# A minibinder on the helical face of a Pseudomonas antitoxin domain

The surface covered by the binder was a mostly helical face of an antitoxin Xre/MbcA/ParS-like toxin-binding domain-containing protein from Pseudomonas. Alanines, valines and leucines lay across its middle, with arginines and other polar residues around them. The binder was a helical miniprotein of 65 residues.

Target sequence: MQPEQRNAVALRAAMTVLEQWKASPGQIQDILQIPAGNLDLSQEQLHRISIVLNIHEVLRTVFENPLNVYGFPAMKNDNPFFCGKSPLEVMAQGDMASLQATLKHVESLMNNGGW

Starting binder sequence: NNFPFSEKVLKLILELGIPEVKEKFPGDKSFEKEVEEVLKTKGVEETIVWVQKRYQEQLAKARAQ

Structure prediction before any mutation:
Amino acid sequence: MQPEQRNAVALRAAMTVLEQWKASPGQIQDILQIPAGNLDLSQEQLHRISIVLNIHEVLRTVFENPLNVYGFPAMKNDNPFFCGKSPLEVMAQGDMASLQATLKHVESLMNNGGW
Amino acid sequence: NNFPFSEKVLKLILELGIPEVKEKFPGDKSFEKEVEEVLKTKGVEETIVWVQKRYQEQLAKARAQ
Repeated sequence: MQPEQRNAVALRAAMTVLEQWKASPGQIQDILQIPAGNLDLSQEQLHRISIVLNIHEVLRTVFENPLNVYGFPAMKNDNPFFCGKSPLEVMAQGDMASLQATLKHVESLMNNGGW
Repeated sequence: NNFPFSEKVLKLILELGIPEVKEKFPGDKSFEKEVEEVLKTKGVEETIVWVQKRYQEQLAKARAQ
């Protein structure tokens, strides 16, 4: 199998998640930064896919209700990191630090129950 | 390797990036376990081919009945 074929499967998975989160086409482009039809993905683009999928996997662990799993990224969030923006809006800023910090925040939700 | 995903993320890629997995084998714990074993043994590329072949085999069985 050519590398582009496995890249297409990974990209489709990330697209599925982002569409379930109700991300706009512009938000998807800003988050992934992958031009339409391009399957020769850089390591950074693969890392962006990985962050999206990791966020989704953590949300599936934290929430039992699918409406919360898919709804959380679209909801405005008053946490100091988000400052009233949704996780999607923060991720759509497009810098890697915003993506990584969103993942870190979501991972912190897993840890709050370990008392 | 140029496909830098953890095993957990690879499972999610296979679940969501191959529509036939989700639509044709929902909740099939035996199939999910087979996919996991193939992934560990053969890697992601061969697992994609294996899943697609398995789907074609199920279609052939259904048509024969």

At the start, the binder's N-terminal loop lay against target Leu46 and its neighbors, helix 1 crossed target Ala10 and Leu53, and helix 3 met the target's N-terminal end. All structures and effects on binding described here came from computation, not experiment. Each variant was built on and compared with the template, the best design up to that point. Mutations always refer to the binder.

## 1. Phe3Val + Ile48Ala

Loop residue Phe3 rested on target Arg6 and Ala10, while Ile48, in helix 3, met target Met1, Arg6 and Val9. The pair was predicted to diminish binding sharply, and the starting design remained the template. No reliable binding arrangement emerged. Both mutations shrank nonpolar side chains, which may have left too little cover around target Arg6.

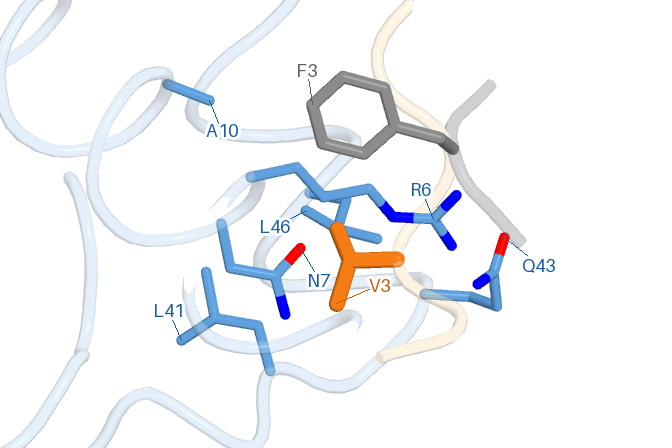
Phe3Val, laid onto the earlier design's pose near target Arg6, Ala10 and Leu46, with the old side chain gray, the new one orange and target residues blue. Only one of the repeated predictions is pictured each time, with dashes for its possible hydrogen bonds; a bond that most other predictions lack is treated as absent in the text.

## 2. Lys8Tyr + Leu12Tyr + Glu15Ile

Along helix 1, Lys8 grazed target Glu57, Leu12 lay against target Leu53 and His56, and Glu15 formed a salt bridge with target Arg60. Predicted binding diminished, and the variant was dropped. Tyr8 contacted target Glu57 and Tyr12 hydrogen-bonded to target Glu57 and Arg60, but Tyr12 missed target Leu53 and Ile15 found no lasting partner. The new contacts apparently did not repay the lost nonpolar contact and charge pair.

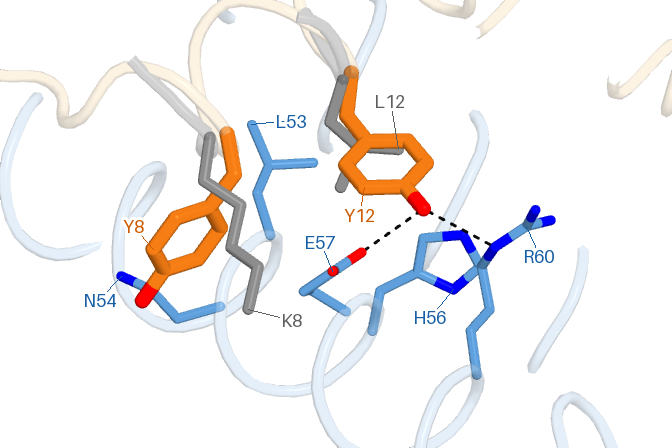
Leu12Tyr and Lys8Tyr beside target Leu53, His56, Glu57 and Arg60.

## 3. Phe5Trp + Gln52Glu

Loop residue Phe5 sat among target Ala10, Leu46, Ile49 and Ser50; Gln52, in helix 3, had no regular partner. Together the mutations were predicted to boost binding greatly, and this variant became the template.

Trp5 kept the old contacts, reached target Arg6 and hydrogen-bonded to target Asn7. Glu52 lay against target Gln5 and Val9 and formed a salt bridge with target Arg12. The binder also shifted, moving Phe3 from target Arg6 and Ala10 onto Leu46, while binder Asn1 gained hydrogen bonds to target Asn7 and Leu41. The larger ring with its NH donor and the new charge pair were both plausible contributors, but neither was tested alone.

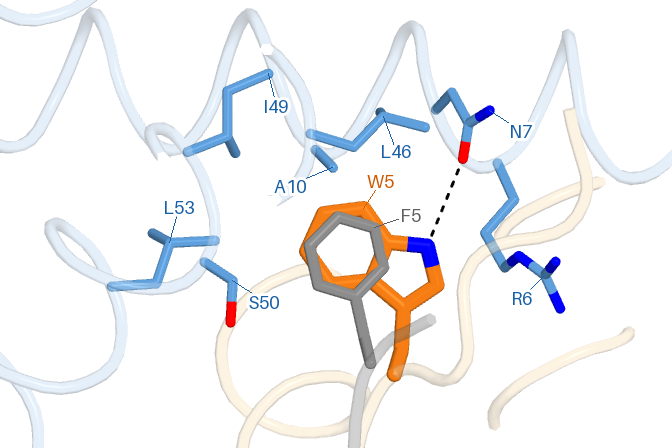
Phe5Trp among target Arg6, Asn7, Ala10, Leu46, Ile49 and Ser50.

## 4. Lys8Gly + Glu52Asp

In the new template, Lys8 leaned on target Glu57, and Glu52 touched target Gln5, Val9 and Arg12. These shorter residues were predicted to diminish binding and were not kept. Asp52 preserved the salt bridge but lost target Gln5, and Gly8 scarcely reached target Glu57. Reach may have mattered as well as charge, and glycine may also have loosened helix 1.

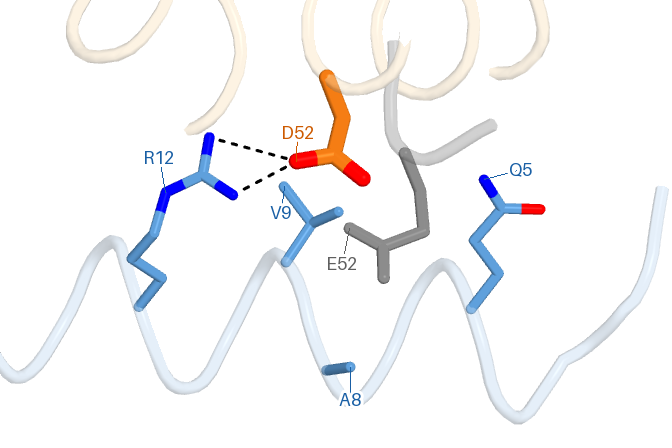
Glu52Asp near target Gln5, Val9 and Arg12.

## 5. Glu20Asp + Val49Leu

Glu20, in helix 1, formed a salt bridge with target Arg12, and Val49, in helix 3, contacted target Gln2 and Gln5. The calculation pointed to diminished binding, so the template stood. Asp20 lost steady contact, probably because it was shorter, while Leu49 traded target Gln2 for Arg6. The loop's hydrogen bonds to target Asn7 also disappeared.

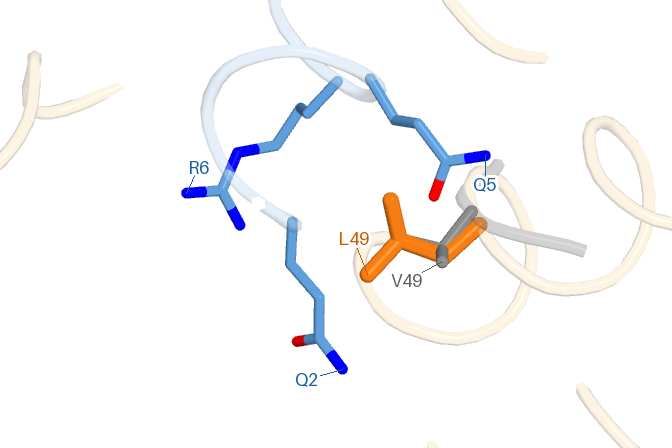
Val49Leu beside target Gln2, Gln5 and Arg6.

## 6. Ile13Phe + Leu16Trp + Glu52Tyr

Ile13 nestled against target Val9, Ala10 and Leu53, Leu16 covered target Ala13, and Glu52 paired with target Arg12. This aromatic set was predicted to diminish binding severely and was discarded. The binder could not be placed with confidence. The rings may have crowded a closely fitted surface, and tyrosine could not supply the charge of Glu52.

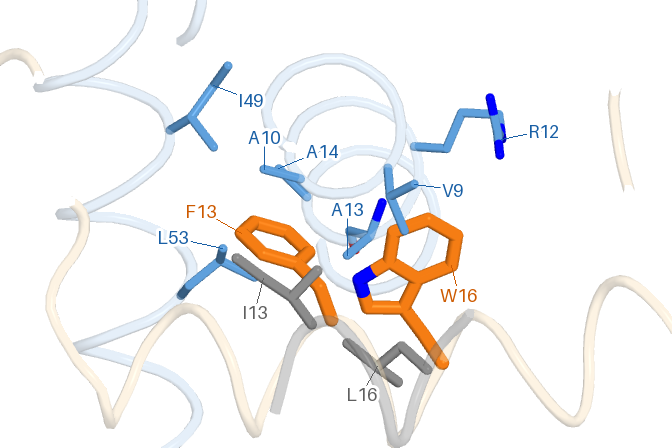
Ile13Phe and Leu16Trp, laid onto the earlier design's pose near target Val9, Ala10, Ala13 and Leu53.

## 7. Leu10Ile + Val49Leu

Leu10, in helix 1, touched target Arg6, and Val49 touched target Gln2 and Gln5. Binding was predicted to diminish steeply, leaving the template in place. The model gave no dependable pose from which to read a cause. Leu49 had allowed one in variant 5, so suspicion fell on the β-branched Ile10 or on the combination.

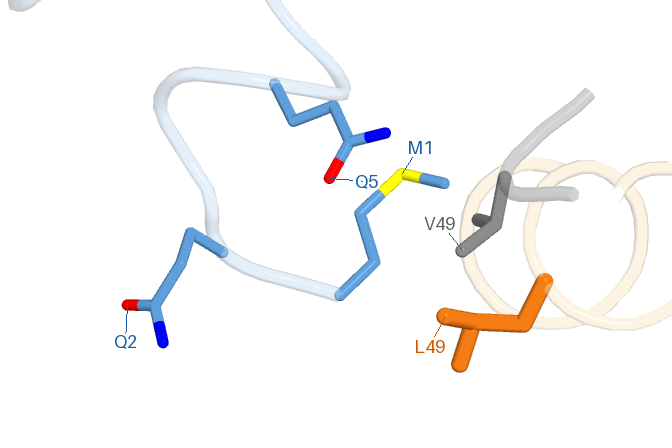
Val49Leu near target Met1, Gln2 and Gln5.

## 8. Leu16Phe + Glu20Gly

Leu16 lay over target Ala13, and Glu20 paired with target Arg12. The predicted effect was to diminish binding substantially, and neither mutation was retained. Phe16 spread across target Ala13, Thr16, Val17, Gln20 and His56, but Gly20 gave up the salt bridge, and the loop lost its hydrogen bonds to target Asn7 and Leu41. A broader footprint at one end seemingly could not offset these losses.

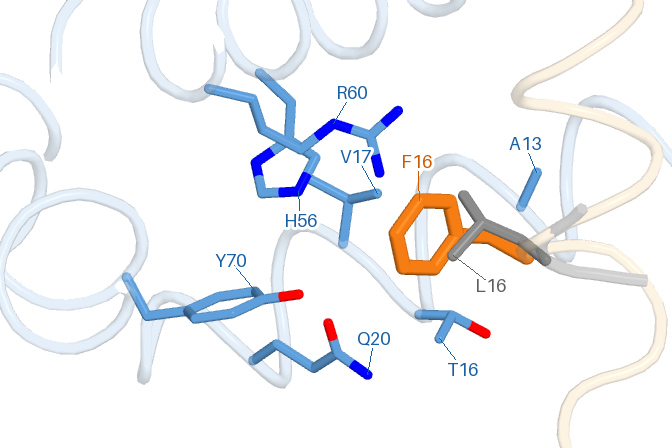
Leu16Phe among target Ala13, Thr16, Val17, Gln20 and His56.

## 9. Leu39Lys + Lys53Gln

Neither Leu39, in helix 2, nor Lys53, in helix 3, was in steady contact with the target. The mutations were predicted to boost binding and entered the template. Lys39 stayed clear of the target and Gln53 only brushed target Gln5, so the contacts did not explain the gain.

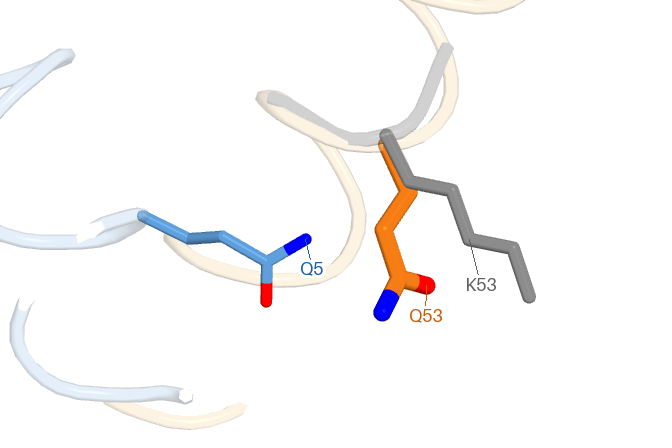
Lys53Gln near target Gln5.

## 10. Lys8Tyr + Glu15Asp + Ile48Tyr

Lys8 met target Glu57, Glu15 paired with target Arg60, and Ile48 rested on target Arg6 and Val9. Computed binding diminished drastically, and the variant was set aside. No trustworthy complex was obtained. Tyr8 had been compatible with a pose in variant 2, making the shortened acid and the bulky Tyr48 likelier causes.

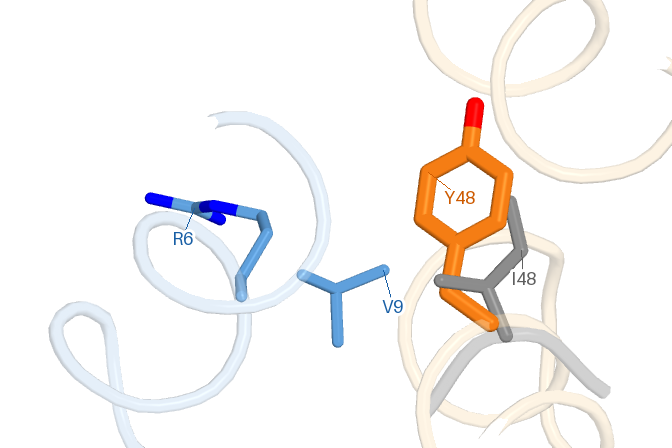
Ile48Tyr beside target Arg6 and Val9.

## 11. Phe3Val + Leu12Glu + Ile48Leu

Phe3 lay along target Leu46, His47 and Ser50, Leu12 against target Leu53 and His56, and Ile48 against target Arg6 and Val9. These changes were predicted to diminish binding greatly and were not adopted. Glu12 gained a hydrogen bond to target His56 and a salt bridge to target Arg60 but left target Leu53. Val3 reached only target Gln43, Leu48 barely met the surface, and the loop's bonds to target Asn7 and Leu41 vanished. As in variant 2, polar gains seemed a poor exchange for nonpolar fit.

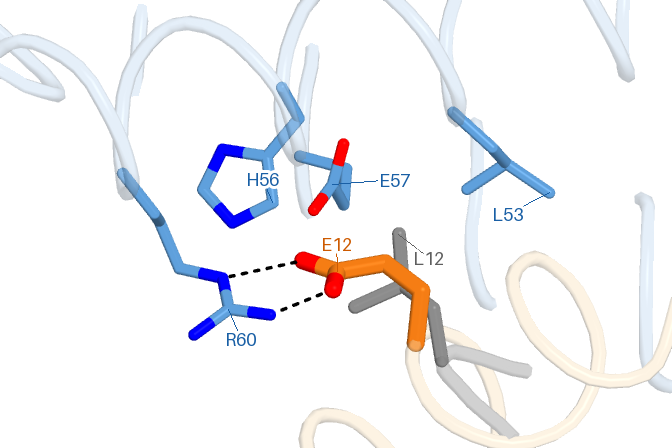
Leu12Glu near target Leu53, His56, Glu57 and Arg60.

## 12. Glu15Arg + Glu20Asp

Glu15 and Glu20 formed salt bridges with target Arg60 and Arg12, respectively. Replacing them was predicted to diminish binding by a wide margin, so the template was unchanged. Asp20 kept its bridge this time, but Arg15 put a positive charge beside target Arg60. Repulsion in place of attraction was the likeliest explanation.

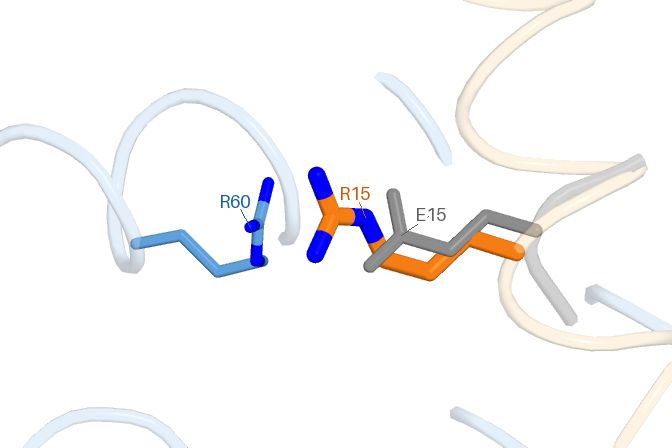
Glu15Arg next to target Arg60.

## 13. Phe3Tyr + Pro19Gln + Arg63Ala

Phe3 contacted target Leu46, His47 and Ser50, whereas Pro19 in helix 1 and Arg63 in helix 3 had no steady partners. The set was predicted to boost binding and became the template. Tyr3 kept the same neighbors, and Gln19 and Ala63 stayed off the target. The contacts offered no explanation, although removing a proline may have steadied helix 1.

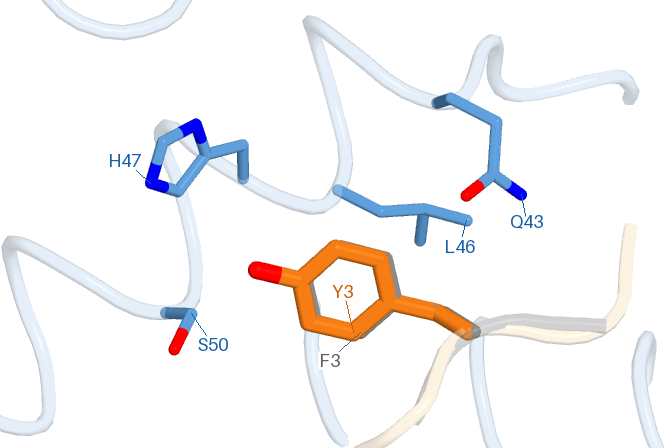
Phe3Tyr beside target Leu46, His47 and Ser50.

## 14. Ser6Pro + Glu7Arg

Ser6 and Glu7, where the loop entered helix 1, made no lasting target contacts. Their replacement was predicted to diminish binding and was not carried forward. Pro6 grazed target Ser50 and Arg7 found no partner. Elsewhere, binder Asn2 lost its backbone hydrogen bond to target Gln43, and binder Lys8 left target Glu57. Proline's rigid backbone may have repositioned the flanking residues.

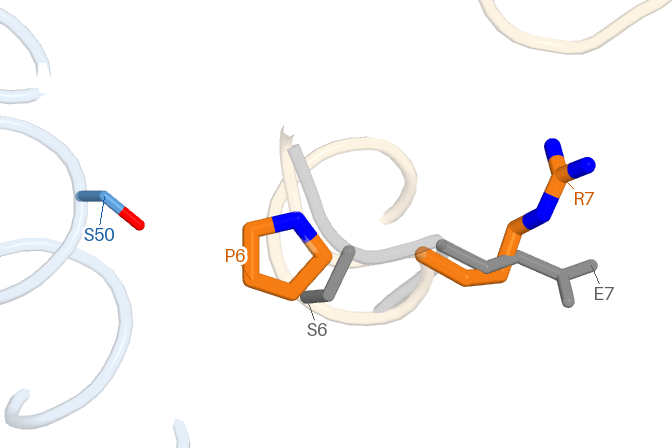
Ser6Pro and Glu7Arg with target Ser50.

## 15. Ser6Pro + Ile18Val + Glu23Asp

Like Ser6, the helix 1 residues Ile18 and Glu23 had no regular contact with the target. Modelled binding diminished sharply, and the template held. Val18 and Asp23 remained off the interface. The losses at target Gln43 and Glu57 recurred, implicating the shared Pro6, and binder Asn2 also lost its hydrogen bond to target Arg6.

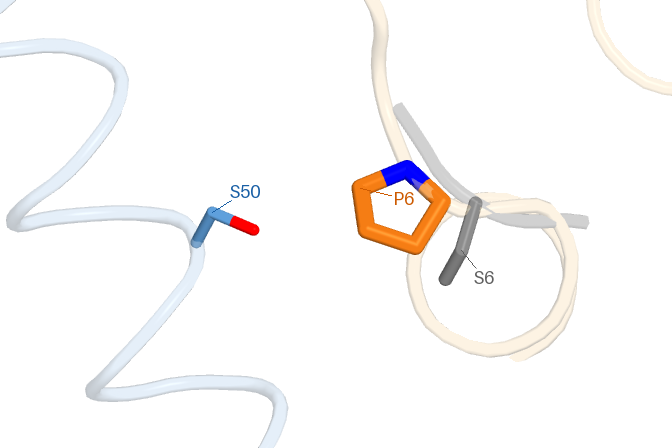
Ser6Pro near target Ser50.

## 16. Glu23Asp + Glu46Ala

Neither Glu23 nor Glu46, in helix 3, steadily touched the target. The pair was predicted to diminish binding heavily and was discarded. The new residues made no lasting contacts either, yet binder Ile13, Ile48 and Val49 lost touch with target Val9, Arg6 and Gln5, respectively. This suggested an indirect effect on the binder's helices, possibly from Asp23, which appeared in two large declines.

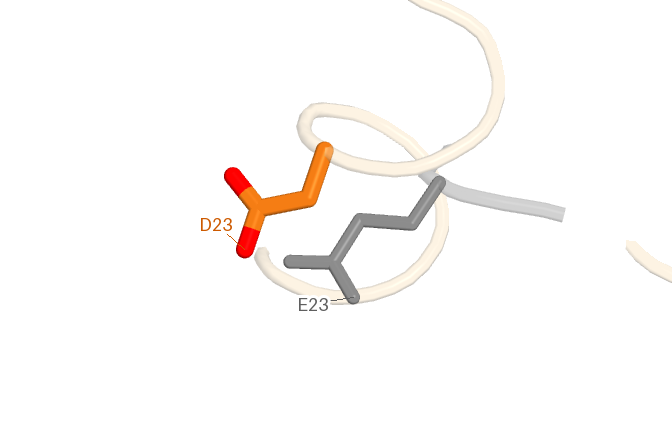
Glu23Asp, with no target residue close enough to be drawn.

## The final design and what the target wanted

Variant 13 was the best design overall. It carried Phe3Tyr + Phe5Trp + Pro19Gln + Leu39Lys + Gln52Glu + Lys53Gln + Arg63Ala, had a confidently modelled interface, and was predicted to bind far better than the starting design.

Final binder sequence: NNYPWSEKVLKLILELGIQEVKEKFPGDKSFEKEVEEVKKTKGVEETIVWVEQRYQEQLAKAAAQ

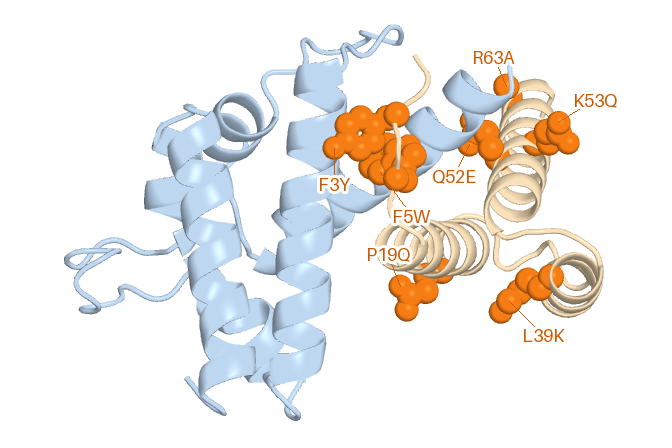
The whole final complex, with the target pale blue, the binder pale orange and side chains that differ from the start as orange spheres.

Because mutations came in groups, the preferences of individual positions were inferences. The predictions favored aromatic residues in the binder's loop: Tyr3 along target Leu46, and Trp5 between target Ala10 and Leu46, hydrogen-bonded to target Asn7. Across the middle they favored aliphatic side chains, with binder Val9, Leu12 and Ile13 around target Leu53, Leu16 over target Ala13, and Ile48 against target Val9. At the rim they favored acids facing the target's arginines: Glu15 for Arg60, Glu20 and Glu52 for Arg12, and Glu45 for Arg6.

The predictions disfavored variants that shortened or reversed the acids at binder positions 15, 20 and 52, made position 12 polar, put aromatic rings at 13, 16 or 48, or shrank position 3. Proline at 6, leucine at 49 and aspartate at 23 also appeared only in variants with diminished predicted binding.